The binder covers a stretch of β-sheet on the jmjC domain-containing protein 8-like of Saccostrea cucullata. This surface is largely hydrophobic, includes a few charged side chains and takes in the target's first strand.

Target sequence: MTLHYKFQDGVDDSIFFLGASSSGVSFHKHADAWNRVIYGQKRWFLFPSTHTPPGGVYPGFTQMEWYDRIYPSLSGEDLPMECVQEAGEILYLPEGTYHGTINLGDTVAIGIQKKEASIETEKLFYK

The starting design is a 78-residue minibinder that meets this surface with one strand, helices 1 and 3, and nearby loops.

Starting sequence: MKFKSNFHFDFEISKNEIKEYLKRFIKILKKLAKETKDKKEAQERARELEEDVDKDKDLKDILKKVSEVFIELDEELR

Here is the predicted structure of the unmutated complex.
Amino acid sequence: MTLHYKFQDGVDDSIFFLGASSSGVSFHKHADAWNRVIYGQKRWFLFPSTHTPPGGVYPGFTQMEWYDRIYPSLSGEDLPMECVQEAGEILYLPEGTYHGTINLGDTVAIGIQKKEASIETEKLFYK
Amino acid sequence: MKFKSNFHFDFEISKNEIKEYLKRFIKILKKLAKETKDKKEAQERARELEEDVDKDKDLKDILKKVSEVFIELDEELR
Repeated sequence: MTLHYKFQDGVDDSIFFLGASSSGVSFHKHADAWNRVIYGQKRWFLFPSTHTPPGGVYPGFTQMEWYDRIYPSLSGEDLPMECVQEAGEILYLPEGTYHGTINLGDTVAIGIQKKEASIETEKLFYK
Repeated sequence: MKFKSNFHFDFEISKNEIKEYLKRFIKILKKLAKETKDKKEAQERARELEEDVDKDKDLKDILKKVSEVFIELDEELR
């Protein structure tokens, strides 16, 4: 379960995240965003805007389920770009980048997202 | 909880489950507070937040305060 709290500071949306281990956000995309991990670690899976993630966008299953069931069968061009974000690091997500996350241990993060029509994504409770 | 504010849940979850979840992250806040210059003050702030959860105070206010303390500690520990 990931609990998030959105607040506005100027023209950008700020989002505070409390994520349990193995929780995260399924593949999606939005406007430019920055994410800073305060505590814990966040594993990222990324696809360019021209390559829809195998398994789909908001597929109705968790990112951990995607990692367990779809990820092992991927090869070649279907492999995501990946990184593990450590506490203190900032990740920049260009607009349109498909991304999904898995928290490694309990993880605390803050994100800043440029203003856009992504309110529906922020209303969802991520597994 | 309803999806109208900065505090969002995607499905039904009990108030007690939310409270236990917040207390789990307040324990993490206490761990970070030990690494700060003013650790006694920071730990007292975390203790007050835990007490607020136990007293059934407004969960949105508690989450806001938790976020503020985490951000302040993060800036201090950079």

All structures and outcomes here come from a structure prediction model, and binding has not been measured. Each variant is compared with its parent, the best design so far. Residues belong to the binder unless labelled as the target's.

## Variant 1

What do K31W in helix 1 and R78W at the C-terminus do?

The variant ranks worse, so the parent stays. W31 rests against target Y39, which the lysine only grazed. W78 trades a like-charge encounter with target R36 for contact with target A87 and G88. Both changes sound helpful, but the binder shifts and I28 loses target D106.

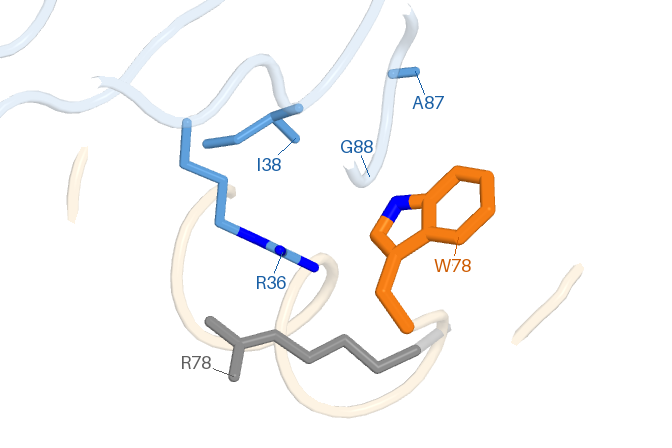
R78W near target R36, I38, A87 and G88, with the old side chain gray, the new one orange and target residues blue. Throughout, dashed lines are the polar contacts of just the one model drawn; only those that persist from model to model count as bonds in the text.

## Variant 2

How does the design fare with N6T in the strand and Y21F in helix 1?

It is expected to be a stronger binder and becomes the parent. F21 keeps the tyrosine's packing against target M1, L3 and L18 but gives up its hydrogen bonds to the target backbone. Position 6 loses target Y5 and K6, while I18 reaches target F125 in a shifted pose. A plain ring may suit this hydrophobic patch, though neither substitution is tested alone.

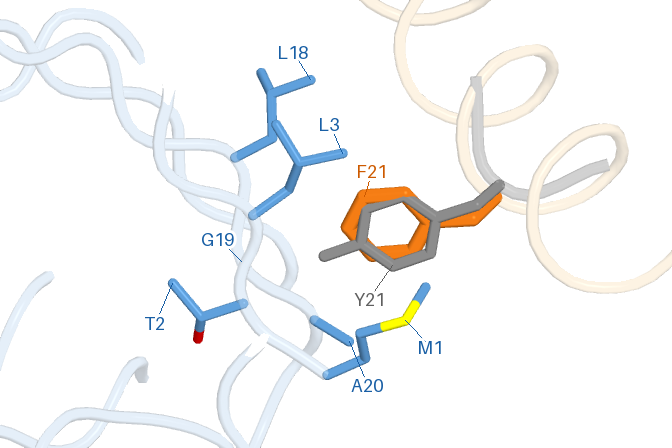
Y21F among target M1, L3, L18 and A20.

## Variant 3

What follows from F11E, just past the strand, with L59N and V66L in helix 3?

This variant ranks better, and all three carry forward. Position 11 keeps target M1 but releases target F125 and K127, and position 59 stops brushing target F125. L66, like the valine, contacts target F16. As the binder resettles, K4 pairs backbones with target Q8 and S5 meets target Y5 and F7, which may explain the gain.

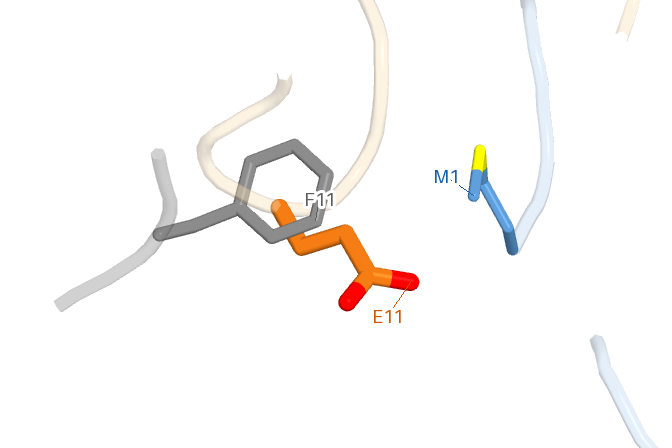
F11E beside target M1, with the old binder laid onto the new pose.

## Variant 4

Does F25S in helix 1, with I71M in helix 3 and terminal R78V, help or hurt?

The result ranks far worse. F25 spans target L18, G19, D106 and V108, whereas serine reaches only the leucine. M71 adds target F7, and V78 nearly leaves target R36. The pose also shifts, undoing the recent K4 and S5 contacts. Losing the broad aromatic face is a plausible cause.

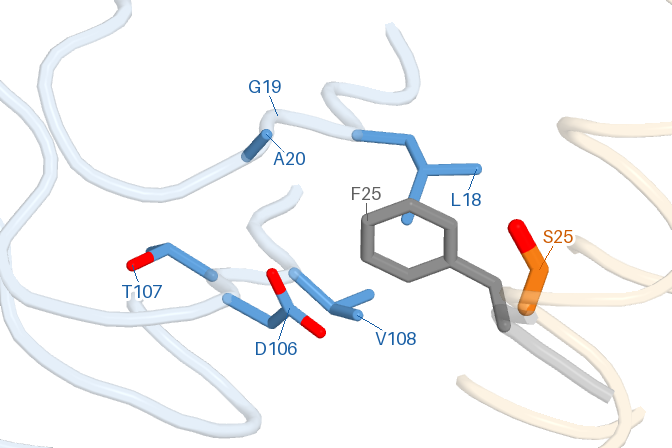
F25S facing target L18, G19, D106 and V108.

## Variant 5

What if helix 3 takes I71W and D74Q?

A weaker binder is expected. W71 extends from target I110 to target F7, S14 and I112, but Q74 replaces a salt bridge to target R36 with a hydrogen bond. D10 also loses its backbone bond to target T2. These polar losses may outweigh the extra packing.

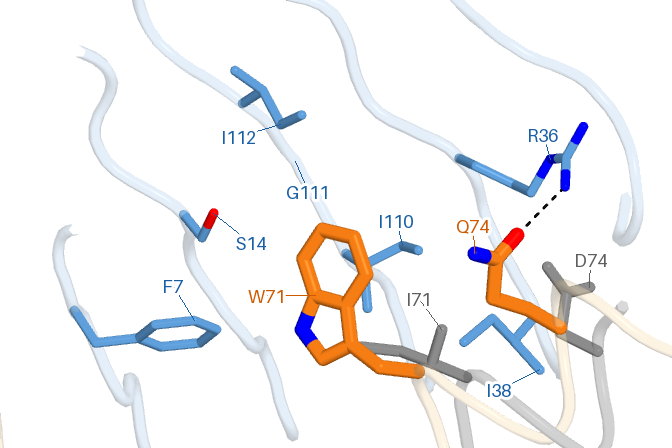
I71W and D74Q with target F7, R36, I38 and I110.

## Variant 6

How do R24Q in helix 1 and L63F in helix 3 compare with the parent?

Together they rank worse. The salt bridge from R24 to target D106 becomes a hydrogen bond. F63 keeps target L3 and Y5 and adds target H4, F16 and L18, yet F9 and D10 slip off target M1. The bulkier ring may disturb the neighbouring strand, or the lost charge may matter.

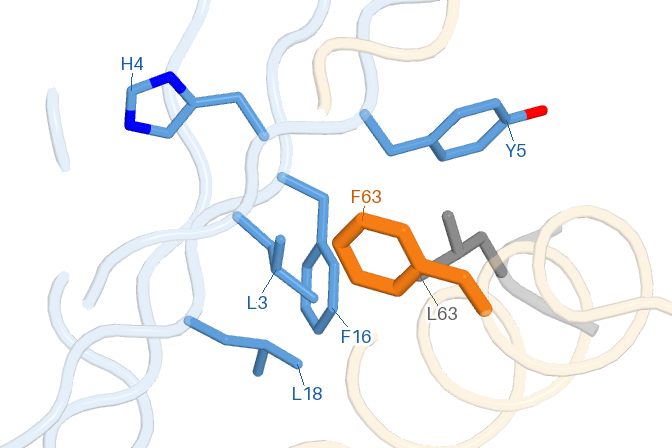
L63F against target L3, H4, Y5, F16 and L18.

## Variant 7

What is the effect of K31P in helix 1 and F70T in helix 3?

The variant is expected to be a much weaker binder. F70 covers target F16, I38 and V108, and the small, polar threonine holds none of them. P31 loses the lysine's hydrogen bond to target Y39, and proline can also distort a helix. Either substitution could be costly.

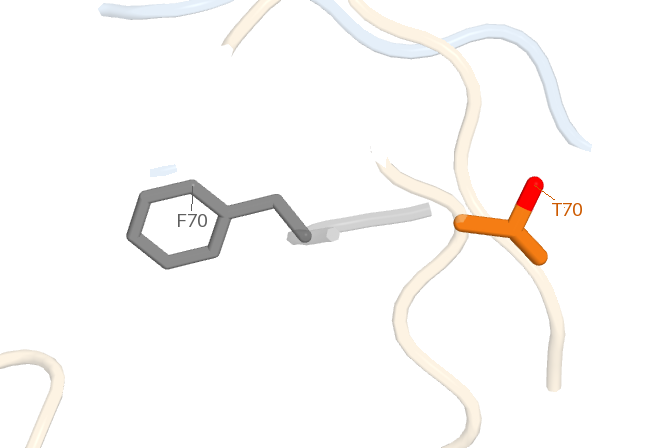
F70T, with the old binder laid onto the new pose and no target residue near enough to draw.

## Variant 8

Where do F21H in helix 1 and D74R in helix 3 leave the design?

It ranks far worse. H21 retains the phenylalanine's partners and adds a hydrogen bond to the backbone of target L18, but puts a polar ring among hydrophobic residues. R74 turns the salt bridge with target R36 into a probably repulsive pairing. The binder shifts, losing backbone bonds to target H4 and Q8.

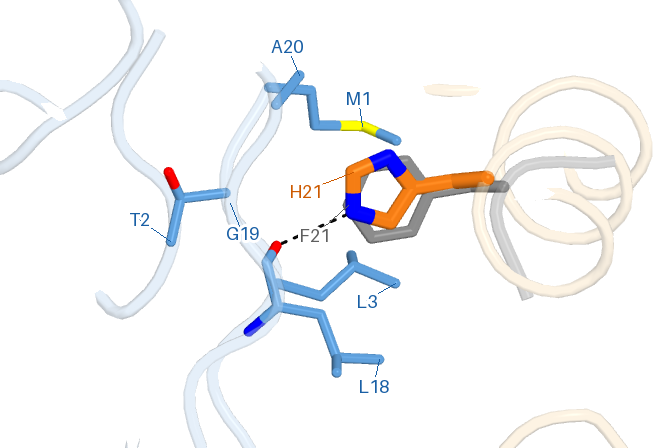
F21H among target M1, L3, L18 and A20.

## Variant 9

What comes of F9V in the strand and I28W in helix 1?

A much weaker binder is predicted. F9 lies against target M1 and L3, while the shorter valine finds no lasting partner. W28 keeps target Y39 but loses target D106. D10 also unpairs from target T2, suggesting that F9 helps seat this end of the strand.

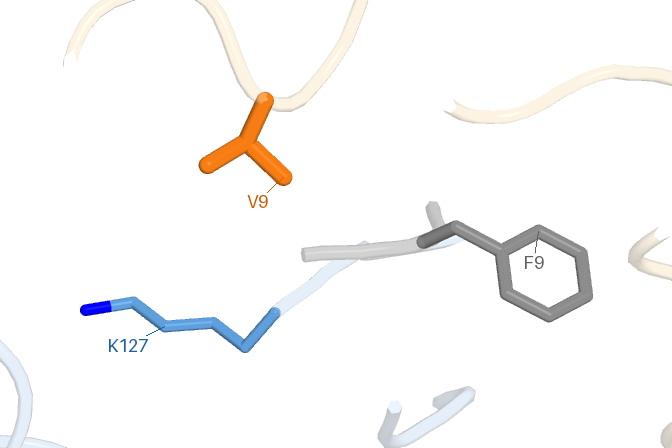
F9V and target K127, with the old binder laid onto the new pose.

## Variant 10

How does the design respond to K4R and F7I, both in the strand?

It ranks better and becomes the parent. R4 keeps the backbone bond to target Q8 and adds another hydrogen bond to it, despite the nearby positive charge of target K115. Position 7 switches from target Y5 to target L3, and F3 gains target D9. Isoleucine's preference for strands may also contribute, but the effects cannot be separated.

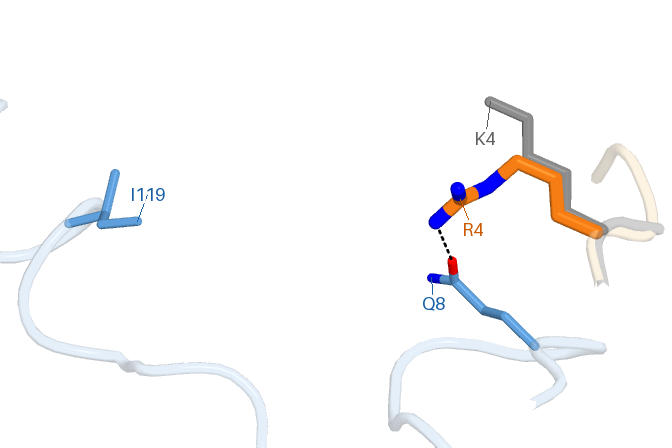
K4R with target Q8 and I119.

## Variant 11

What do H8E in the strand and K64D in helix 3 change?

The ranking is about the same, so the parent stays. E8 keeps its backbone bond to target H4 and adds a salt bridge to target K6. D64 hydrogen-bonds to target Y5, which the lysine hardly reached. These bonds may only repay the cost of shedding water.

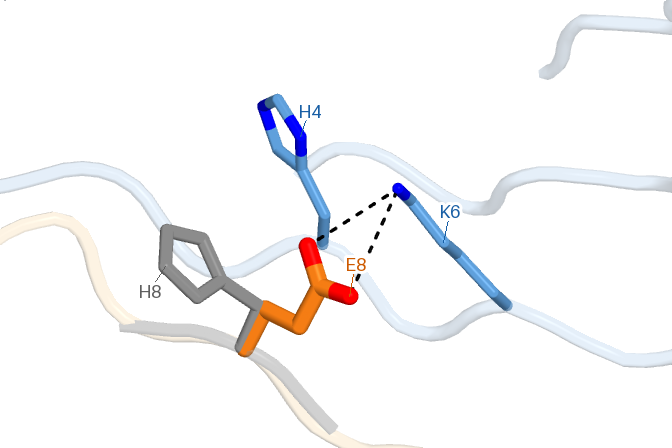
H8E beside target H4 and K6.

## Variant 12

What happens when K64D comes with S67H and E68D, all in helix 3?

The variant ranks about level with the parent and is not kept. D64 again bonds to target Y5, H67 adds target F7 to the serine's contact with target F16, and position 68 remains unengaged. Backbone pairing with target Q8 passes from R4 to F3. The added contacts bring no evident benefit.

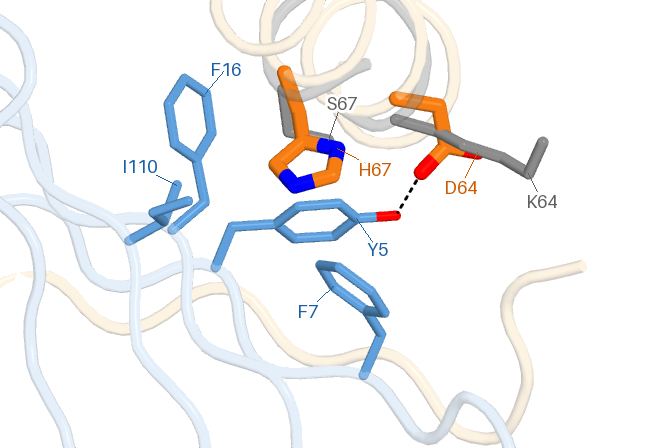
S67H and K64D with target Y5, F7, F16 and I110.

## Variant 13

How do F3Q in the opening loop and S5W in the strand fare?

They rank far worse. F3 rests on target F7 and D9, whereas glutamine only skims target Q8 and D9. W5 has the same partners as the serine, target Y5 and F7. The lost ring or crowding at position 5 could be responsible.

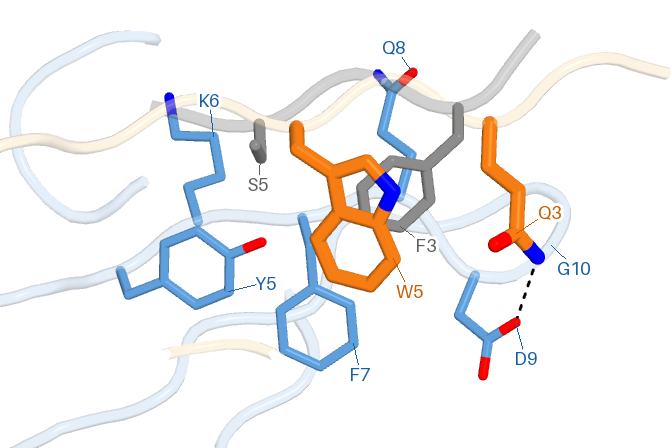
S5W and F3Q along target Y5, F7, Q8 and D9.

## Variant 14

What if helix 1 carries R24Y and K31L?

This design is expected to be a much weaker binder. Y24 contacts and hydrogen-bonds to target D106 but cannot form the arginine's salt bridge. L31 loses a marginal contact with target Y39, and some contacts along the target's first strand disappear. Both replacements of R24 point toward a role for its charge, though neither is isolated.

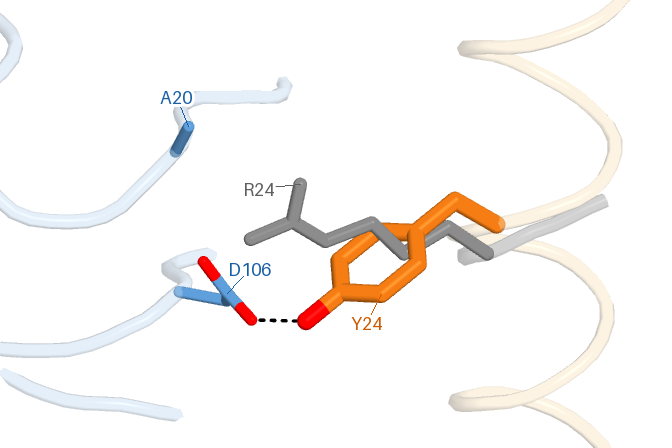
R24Y near target A20 and D106.

## Variant 15

What results from F21L in helix 1 and L63V in helix 3?

The pair ranks worse. L21 holds target L3 but loses the ring's contacts with target M1 and L18. V63 retains target L3 and Y5, while L66 loses target F16. The smaller side chains probably fill the interface less well.

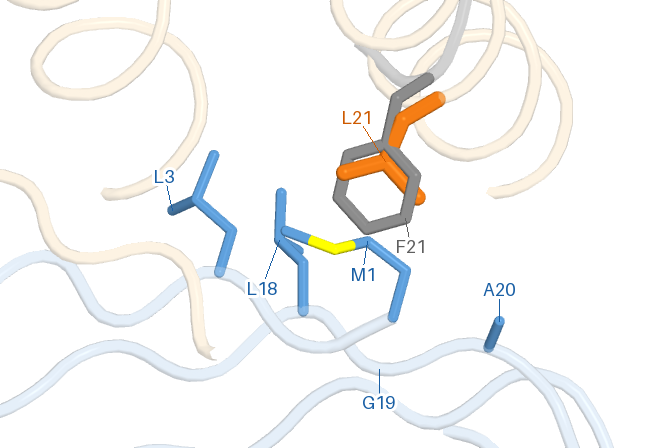
F21L with target M1, L3 and L18.

## Variant 16

How do E11S, past the strand, and I28V in helix 1 affect the design?

Its ranking is essentially unchanged, and the parent stays. Serine loosens the contact with target M1, and valine meets target Y39 as isoleucine does. Both positions appear to tolerate modest trimming.

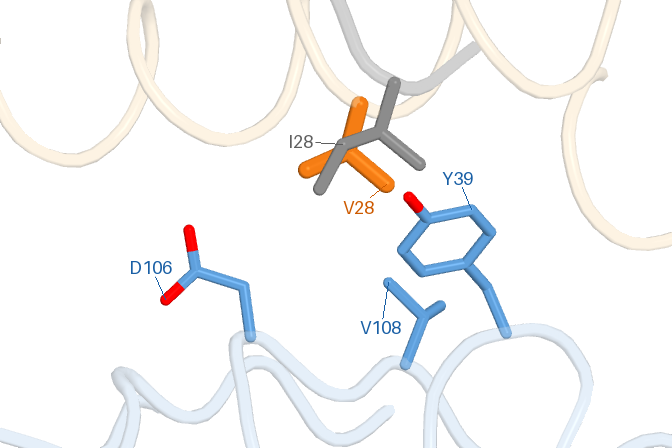
I28V near target Y39, D106 and V108.

## Variant 17

What about F3M and E11L, in the loops flanking the strand?

The variant is expected to be a weaker binder and is set aside. Position 3 loses target F7 and D9, position 11 loses target M1, and D10 unpairs from target T2. Hydrophobic character alone seems insufficient to hold the strand's ends.

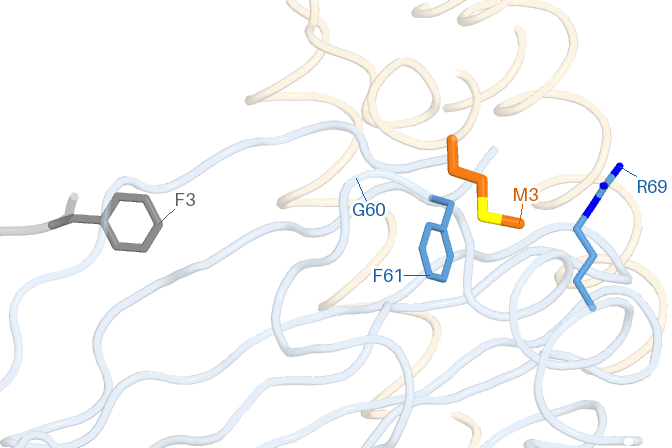
F3M with target G60, F61 and R69, the old binder laid onto the new pose.

## What the target favors

The best design is variant 10, carrying K4R, N6T, F7I, F11E, Y21F, L59N and V66L. It ranks far better than the start, and its interface is confidently predicted.

Final sequence: MKFRSTIHFDEEISKNEIKEFLKRFIKILKKLAKETKDKKEAQERARELEEDVDKDKDNKDILKKLSEVFIELDEELR

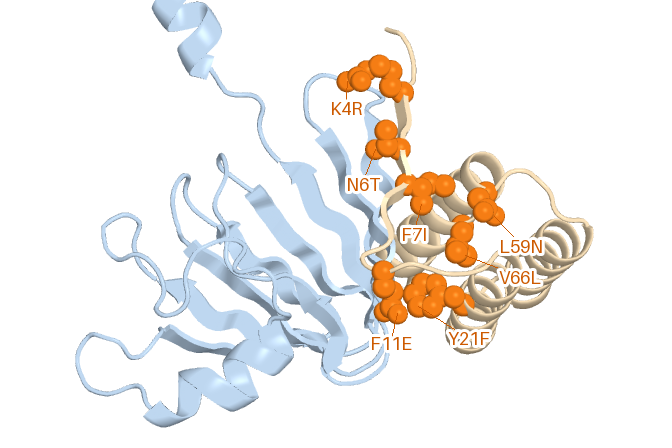
The final complex, with the target pale blue, the binder pale orange and side chains that differ from the start as orange spheres.

Since substitutions always come in groups, individual roles are inferred. The predictions favor a strand paired along the target's own, with backbone bonds from R4, T6, H8 and D10 to target Q8, K6, H4 and T2, respectively, and phenylalanines at 3 and 9 seating its ends.

On the helices, they favor aromatic rings over the hydrophobic sheet: F21 on target M1, L3 and L18, F25 on target L18 and V108, and F70 on target F16, I38 and V108. Leucines at 63 and 66 fill in between. Complementary charges complete the site, with R24 facing target D106 and D74 facing target R36.

The predictions argue against shrinking these rings or making them polar, removing either salt bridge, or adding bulk at the expense of strand pairing.